Client: The target is a RimI-like ribosomal protein S18 acetylase from Azospirillaceae: MKTPAPAPRPRPATPADLEALLALEKLCFEFNRMGRRSFRRLLERPSAHILVIDGADGTLAASAVLLSRQGTRGMRLYSLATHPDLRGRGLAKAMVAAALELVRATGHQWLSLEVHPENDAARALYERLGFHQTSVEEDYYADGSHAFRLRRYVG

The starting design is a 68-residue minibinder: MELTEEMKEALKSEAVVDVFIAIEFGILDDDDDDEEYRKIRSLLLDENGNPTDFYYYVRSLIMKRRVQ

Predicted starting complex, target first:
């Protein structure tokens, strides 16, 4: 058997990734997509960090958008998208691992996110990755339900 | 929350996501002369720059599926 090709590792996005980011967004989200203007601005902002995993033939297999404001102690995972044909291959786990390394490399203390209480799969994933619930955001979703706020400390 | 007609119209536009993201990431829109963007910003932030109820409604729609 031939040795399999190395799996793509997460990397920082660059402006050259703009079209591929837009294409992935369209595949992953039916509504409320981040558009060209948003991605262009986020790619140039110090407060935004976009990580990607390369896919075949110039496509992206996954992306993550993180927010870190100057002077804050944590980073926030704002968006995580995985190509629908490539789900179940550990790409979300790899992306979260890379995000945690970015939190450490930039001097932040934790990675945070909000998750819907009915999303048992996401809650289980993040718990396995060492995230702990830190608070509840009341009335976070339009149906009146709350969000669980989770953190993973890196230090 | 009860949506005004202006709010319903904003939700049909791709600009609502762009303005919401700009607010979240602290992007100043001084160069944005687009009347639609300014109107949407005025629905999301009050005259003091604080989030409105519509801001939280939009946040709920955008953020429900983005981290899964």
């Amino acid at each position: 058997m031939k040795t399999p090709a190395p799996a793509p590792r997460p990397r920082p996005a660059t402006p050259a990734d703009l079209e591929a980011l837009l294409a992935l967004e369209k595949l992953c989200f039916e509504f409320n997509r981040m558009g060209r203007r948003s991605f262009r601005r986020l790619l140039e902002r110090p407060s935004a960090h976009i990580l990607v995993i390369d896919g075949a033939d110039g496509t992206l297999a996954a992306s993550a958008v993180l927010l870190s404001r100057q002077g804050t102690r944590g980073m926030r995972l704002y968006s995580l998208a995985t190509h629908p044909d490539l789900r179940g291959r550990g790409l979300a786990k790899a992306m979260v691992a890379a995000a945690l390394e970015l939190v450490r490399a930039t001097g932040h203390q934790w990675l945070s996110l909000e998750v819907h209480p009915e999303n048992d799969a996401a809650r289980a994933l993040y718990e396995r990755l060492g995230f702990h619930q830190t608070s509840v955001e009341e009335d976070y979703y339009a149906d009146g339900s709350h969000a669980f706020r989770l953190r993973r400390y890196v230090g | 929350m009860e949506l005004t007609e202006e709010m319903k119209e904003a939700l049909k536009s791709e600009a609502v996501v762009d303005v919401f993201i700009a607010i979240e990431f602290g992007i100043l829109d001084d160069d944005d002369d687009d009347e639609e963007y300014r109107k949407i910003r005025s629905l999301l932030l009050d005259e003091n720059g604080n989030p409105t109820d519509f801001y939280y409604y939009v946040r709920s729609l955008i953020m429900k599926r983005r981290v899964q």

How does it sit?

Consultant: Every structure and binding outcome here comes from computation, not experiment. The binder's second helix sets I21 and F25 against a hydrophobic patch around target L42 and Y78. Its fourth helix lies along target Y140 to A142, and in the tail, R66 forms a salt bridge with target E25.

Client: The first round tries I62V and K64E. I62 rests on target N32, and K64 on target H116 and Y141. What happens?

Consultant: The design is predicted to bind better and becomes the template for further mutations. Both new residues make only glancing contacts. Binder R59 gains a salt bridge to target E137, which may help, but neither mutation can be credited alone.

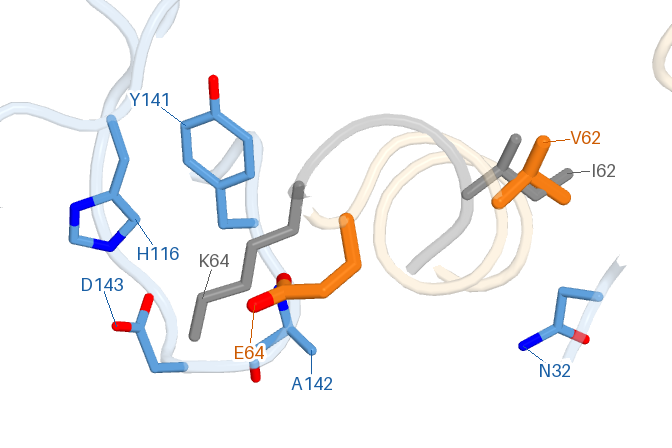
K64E and I62V near target N32, H116 and Y141, with old side chains gray, new ones orange and target residues blue. These views use one predicted model apiece and draw its polar contacts as dashes; the text goes by what most predictions agree on, which may be fewer bonds.

Client: What about E9S and E24D? E9 has no steady contact, while E24 pairs with target R76 and touches target Y78.

Consultant: Computed binding goes down sharply. S9 stays unengaged, and D24 keeps the salt bridge but loses the tyrosine contact, a possible cause.

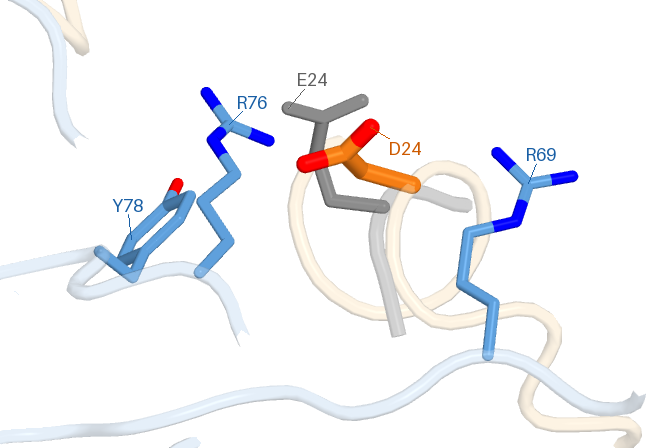
E24D beside target R69, R76 and Y78.

Client: And E24V with D18Y? D18 touches target R37 and hydrogen-bonds to target S38.

Consultant: That is a predicted loss. Y18 lies across target S38, R41 and L42, and V24 makes a backbone hydrogen bond to target R69. These may not repay the lost polar side-chain bonds.

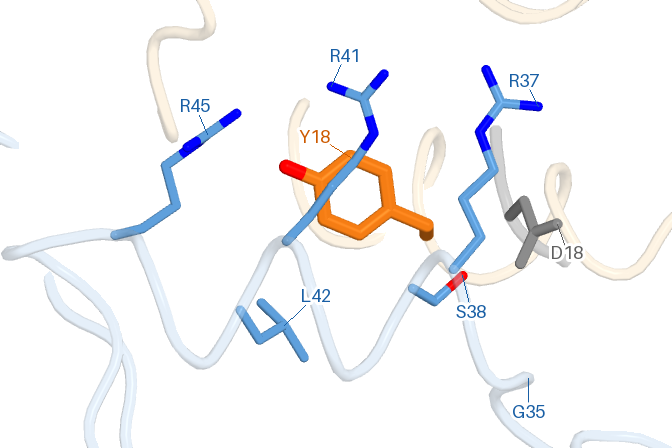
D18Y among target R37, S38, R41 and L42.

Client: Next come F20M, R59M and L61F. F20 grazes target Y78, R59 meets target E137 and Y140, and L61's backbone bonds to target N32.

Consultant: This is expected to be a much weaker binder. M20 has no steady partner, while M59 and F61 only brush the target. The loss may be spread over several sites.

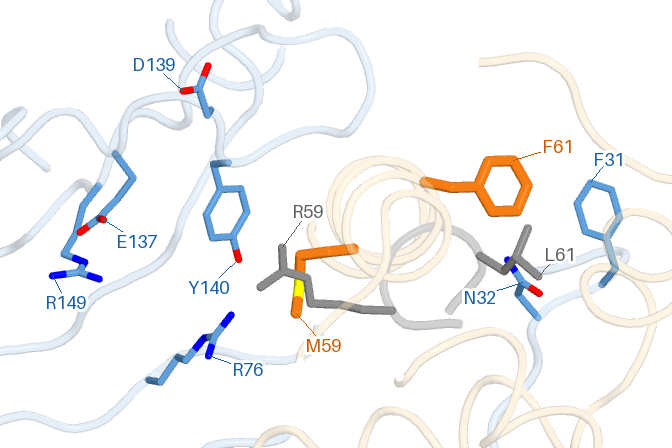
R59M and L61F near target N32, E137 and Y140.

Client: How do E24N and R66L fare? E24 pairs with target R76. R66, besides its salt bridge, touches target F29 and M34 and hydrogen-bonds to target N32, S79 and L80.

Consultant: They are predicted to destabilize the complex greatly. The binder shifts, N24 only skims target R76, and L66 settles against target L77, S79, L113 and Y126. Leucine cannot reproduce arginine's polar network, which probably contributes.

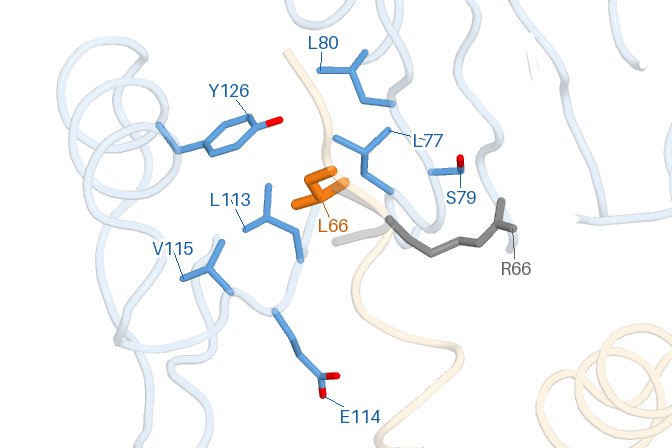
R66L among target L77, S79, L113 and Y126.

Client: Then I21V, E24D and L61I? I21 contacts target M34, S38, L42 and Y78; E24 meets target R76 and Y78; L61 bonds to target N32.

Consultant: Computed binding goes up, and all three join the template. V21 retains target M34 and L42, and I61 keeps the backbone bond. D24 now hydrogen-bonds to target Y78 and, through its backbone, target R69. Since E24D was earlier part of a large loss, its value seems to depend on its neighbors; perhaps the smaller valine lets it approach the tyrosine.

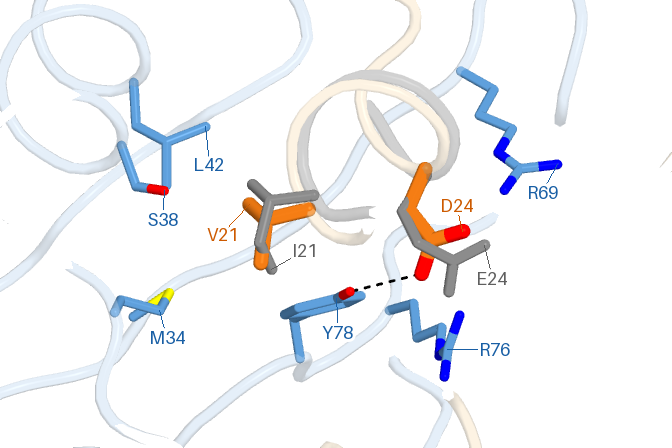
I21V and E24D with target M34, L42, R69 and Y78.

Client: What of F25L, I27V and R66I? F25 nestles among target L42, S47, A48, V65, L67 and Y78, I27 leans on target R41 and R45, and R66 holds its polar network.

Consultant: The predicted loss is large. The binder moves, leaving L25 with target L42 and L67, V27 with target R45, and I66 with target S79. The smaller side chains probably underfill their sites.

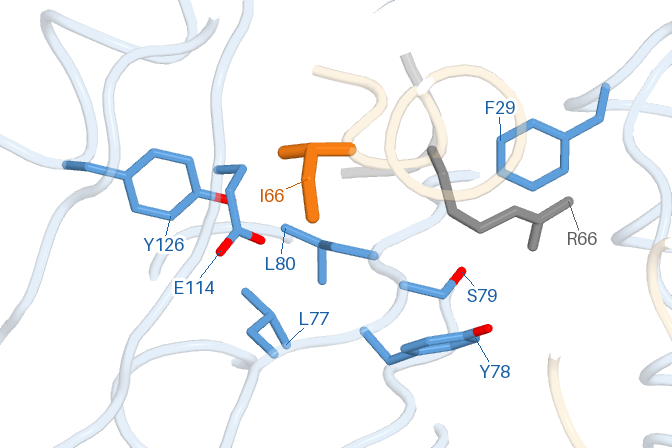
R66I near target F29, S79 and L80.

Client: Another round combines F25I, G26K and Y37E. F25 occupies that pocket, G26 has no steady partner, and Y37 touches target R37.

Consultant: It is predicted to bind worse. Binder E37 gains a salt bridge to target R37, but K26 only grazes target R45, and I25 reaches less of the pocket. Losing the ring may outweigh the new charge pair.

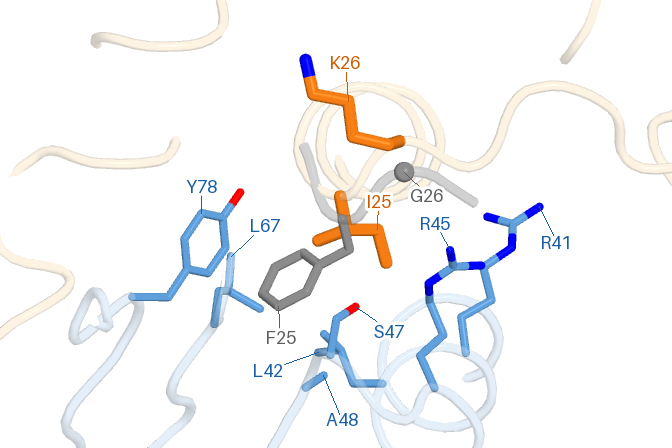
F25I and G26K beside target L42, R45 and L67.

Client: And V21L with R65Y? V21 sits against target M34 and L42, while R65 brushes target F29.

Consultant: Computed binding falls steeply. Y65 finds target N119, L21 trades target L42 for Y78, and binder F25 loses target S47 and A48. The longer leucine may disturb the neighboring ring.

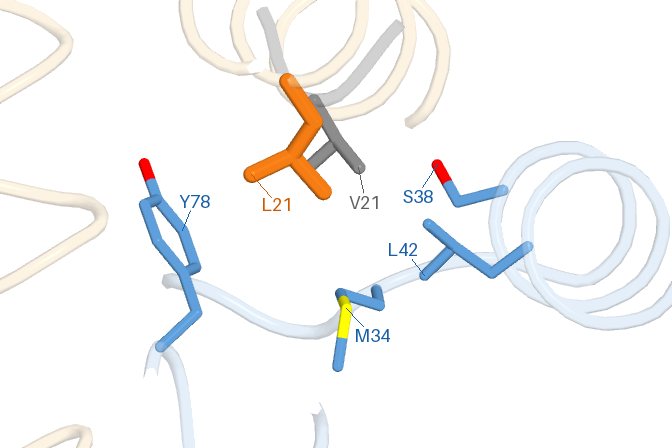
V21L among target M34, L42 and Y78.

Client: What about I27K, R59E and Q68E? I27 lies against target R41 and R45, R59 pairs with target E137, and Q68 hydrogen-bonds to target C28, L80, T82 and R87.

Consultant: A far weaker binder is expected. It cannot be placed reliably, so new contacts are unknown. Repulsion is plausible, with lysine facing arginines and glutamate facing glutamate.

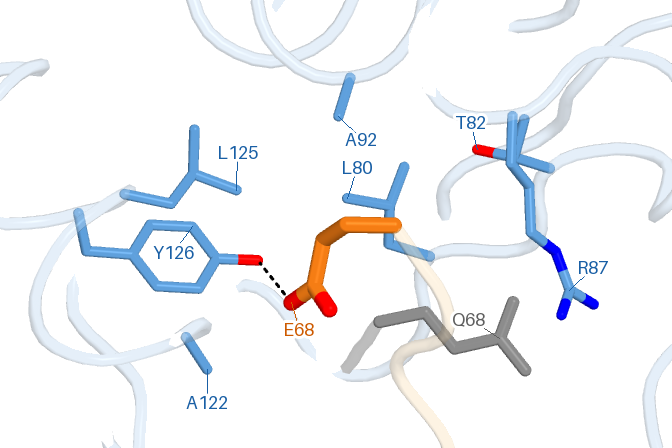
Q68E near target L80, T82 and R87.

Client: Suppose I27R and Q68N change two of those sites, alongside D18S? D18 hydrogen-bonds to target G35 and S38.

Consultant: The design is predicted to bind much worse, again with no dependable placement. A positive charge beside target R41 and R45 is a suspect, though it is not isolated.

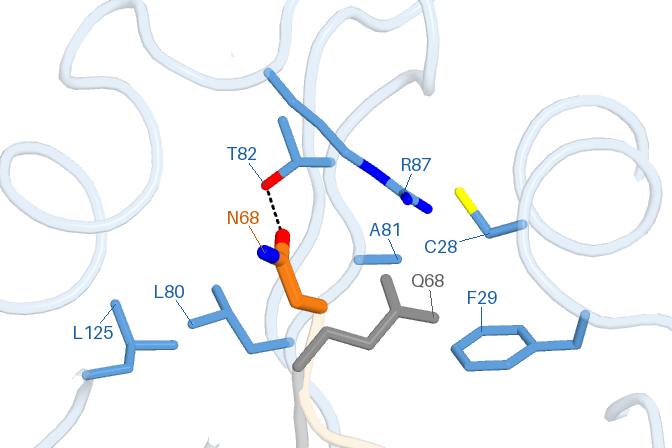
Q68N near target C28, L80, T82 and R87.

Client: How about F25L and I61V? F25 fills its pocket, and I61's backbone bonds to target N32.

Consultant: They bring a large predicted loss. L25 keeps only target L42 and L67, and V61 loses the backbone bond. Leucine again seems too small for this pocket.

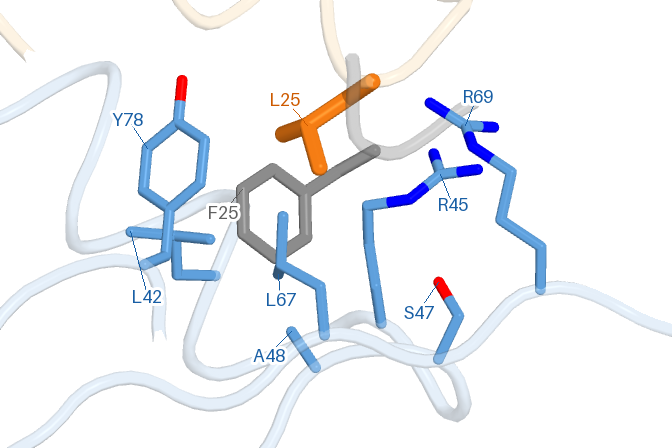
F25L among target L42, S47, A48 and L67.

Client: And A22V with D24E? A22 skims target R41, while D24 bonds to target R69 and Y78.

Consultant: The pair is predicted to destabilize the complex markedly. V22 presses on target R41, and E24 regains the salt bridge to target R76 but lets go of the tyrosine. That suggests target Y78 is the more valuable partner.

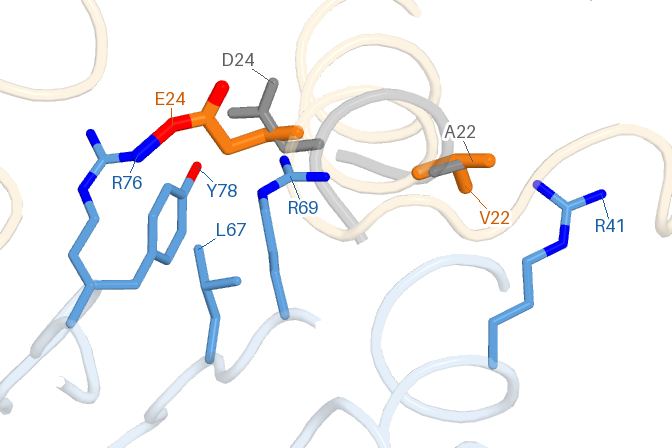
D24E and A22V beside target R41, R76 and Y78.

Client: What do F20H and D32E do? F20 grazes target Y78, and D32 has no lasting contact.

Consultant: They give a predicted gain, and both enter the template. H20 still only grazes the tyrosine, and E32 stays free. Binder E64 gains target F31 while binder Q68 loses several contacts, so the interface offers no clear explanation.

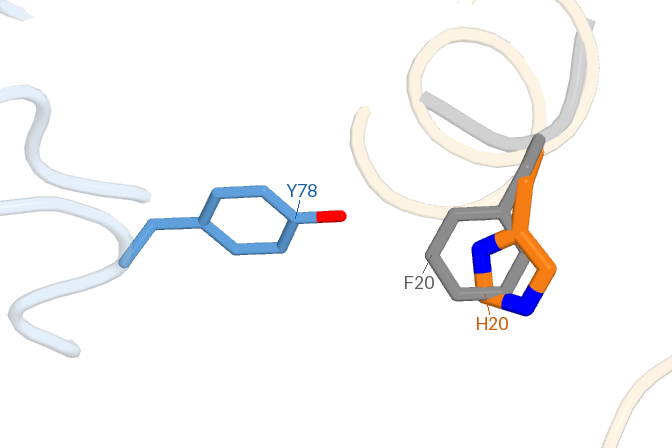
F20H beside target Y78.

Client: Then R59L and V67I? R59 rests on target Y140, and V67 touches target L77, S79 and L113, with a backbone bond to target Y126.

Consultant: Computed binding drops a long way. L59 keeps target Y140, but I67 loses target L113 and rests against Y126 without the bond. Binder D24 and F25 also lose hydrogen bonds, hinting at a wider disturbance.

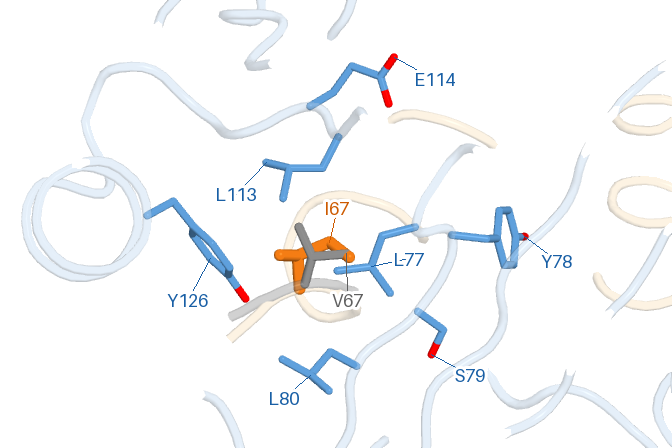
V67I among target L77, S79, L113 and Y126.

Client: What about V17A and I27D? V17 contacts target N32 and M34, and I27 target R41 and R45.

Consultant: This is expected to be a much weaker binder, with no trustworthy placement. Even a complementary charge may be a poor substitute for isoleucine's nonpolar surface, although V17A could also be responsible.

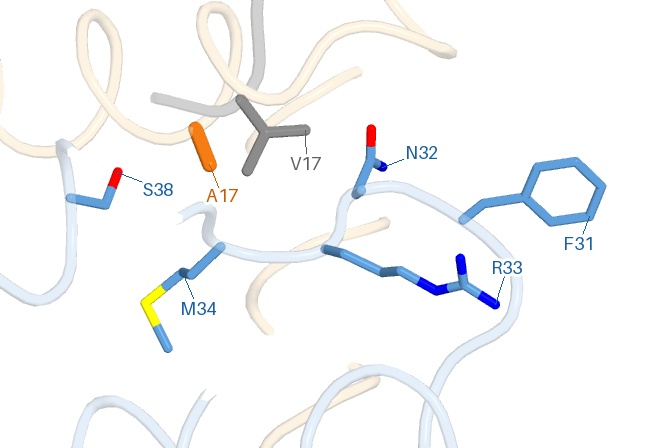
V17A near target N32 and M34.

Client: And D24Y, F25Y and M63I? All three old residues touch target Y78, and M63 also meets target Y140.

Consultant: The design is predicted to bind far worse, and its position is uncertain. Two adjacent tyrosines might crowd the site, but no contacts are available to support that.

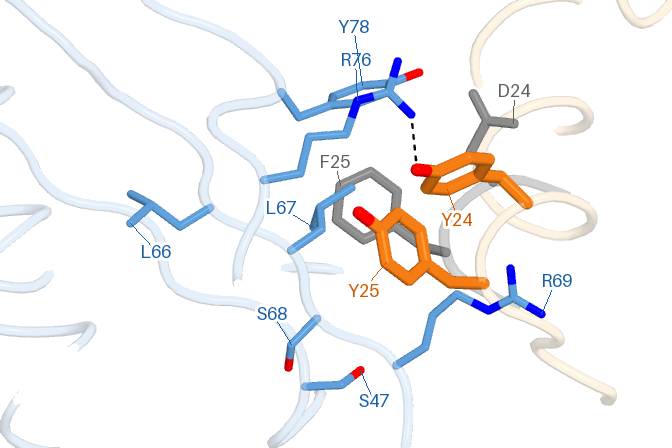
F25Y and D24Y near target L67, R69 and Y78.

Client: Which design is best overall?

Consultant: The template carrying F20H, I21V, E24D, D32E, L61I, I62V and K64E, predicted to bind far better than the start: MELTEEMKEALKSEAVVDVHVAIDFGILDDDEDDEEYRKIRSLLLDENGNPTDFYYYVRSIVMERRVQ

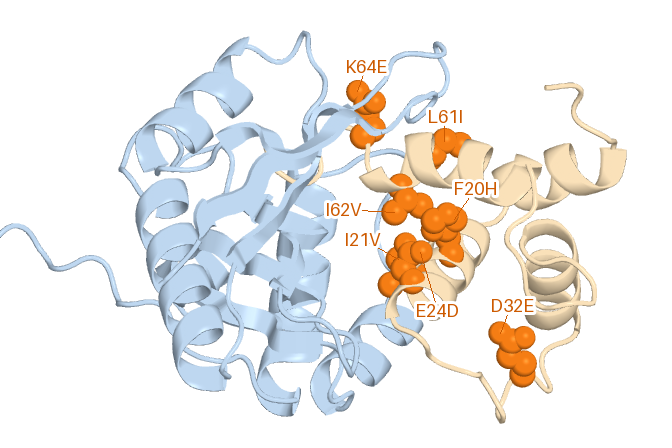
The final complex, with the target pale blue, the binder pale orange and side chains that differ from the start as orange spheres.

Client: So what does this target want from a binder?

Consultant: The mutations came in groups, so individual preferences are inferences. In the binder's second helix, the predictions favor phenylalanine at 25 to fill the hydrophobic pocket, a compact valine at 21 together with aspartate at 24 bonding to target Y78, and aspartate at 18 for target S38. Beyond it, they favor isoleucine at 27 against the target's arginines, arginine at 59 by target Y140, arginine at 66 for the polar network around target E25, and valine at 67 near target L113.

They disfavor charge at binder position 27, aliphatic replacements at 25 or 66, and gaining a salt bridge at the expense of a close fit.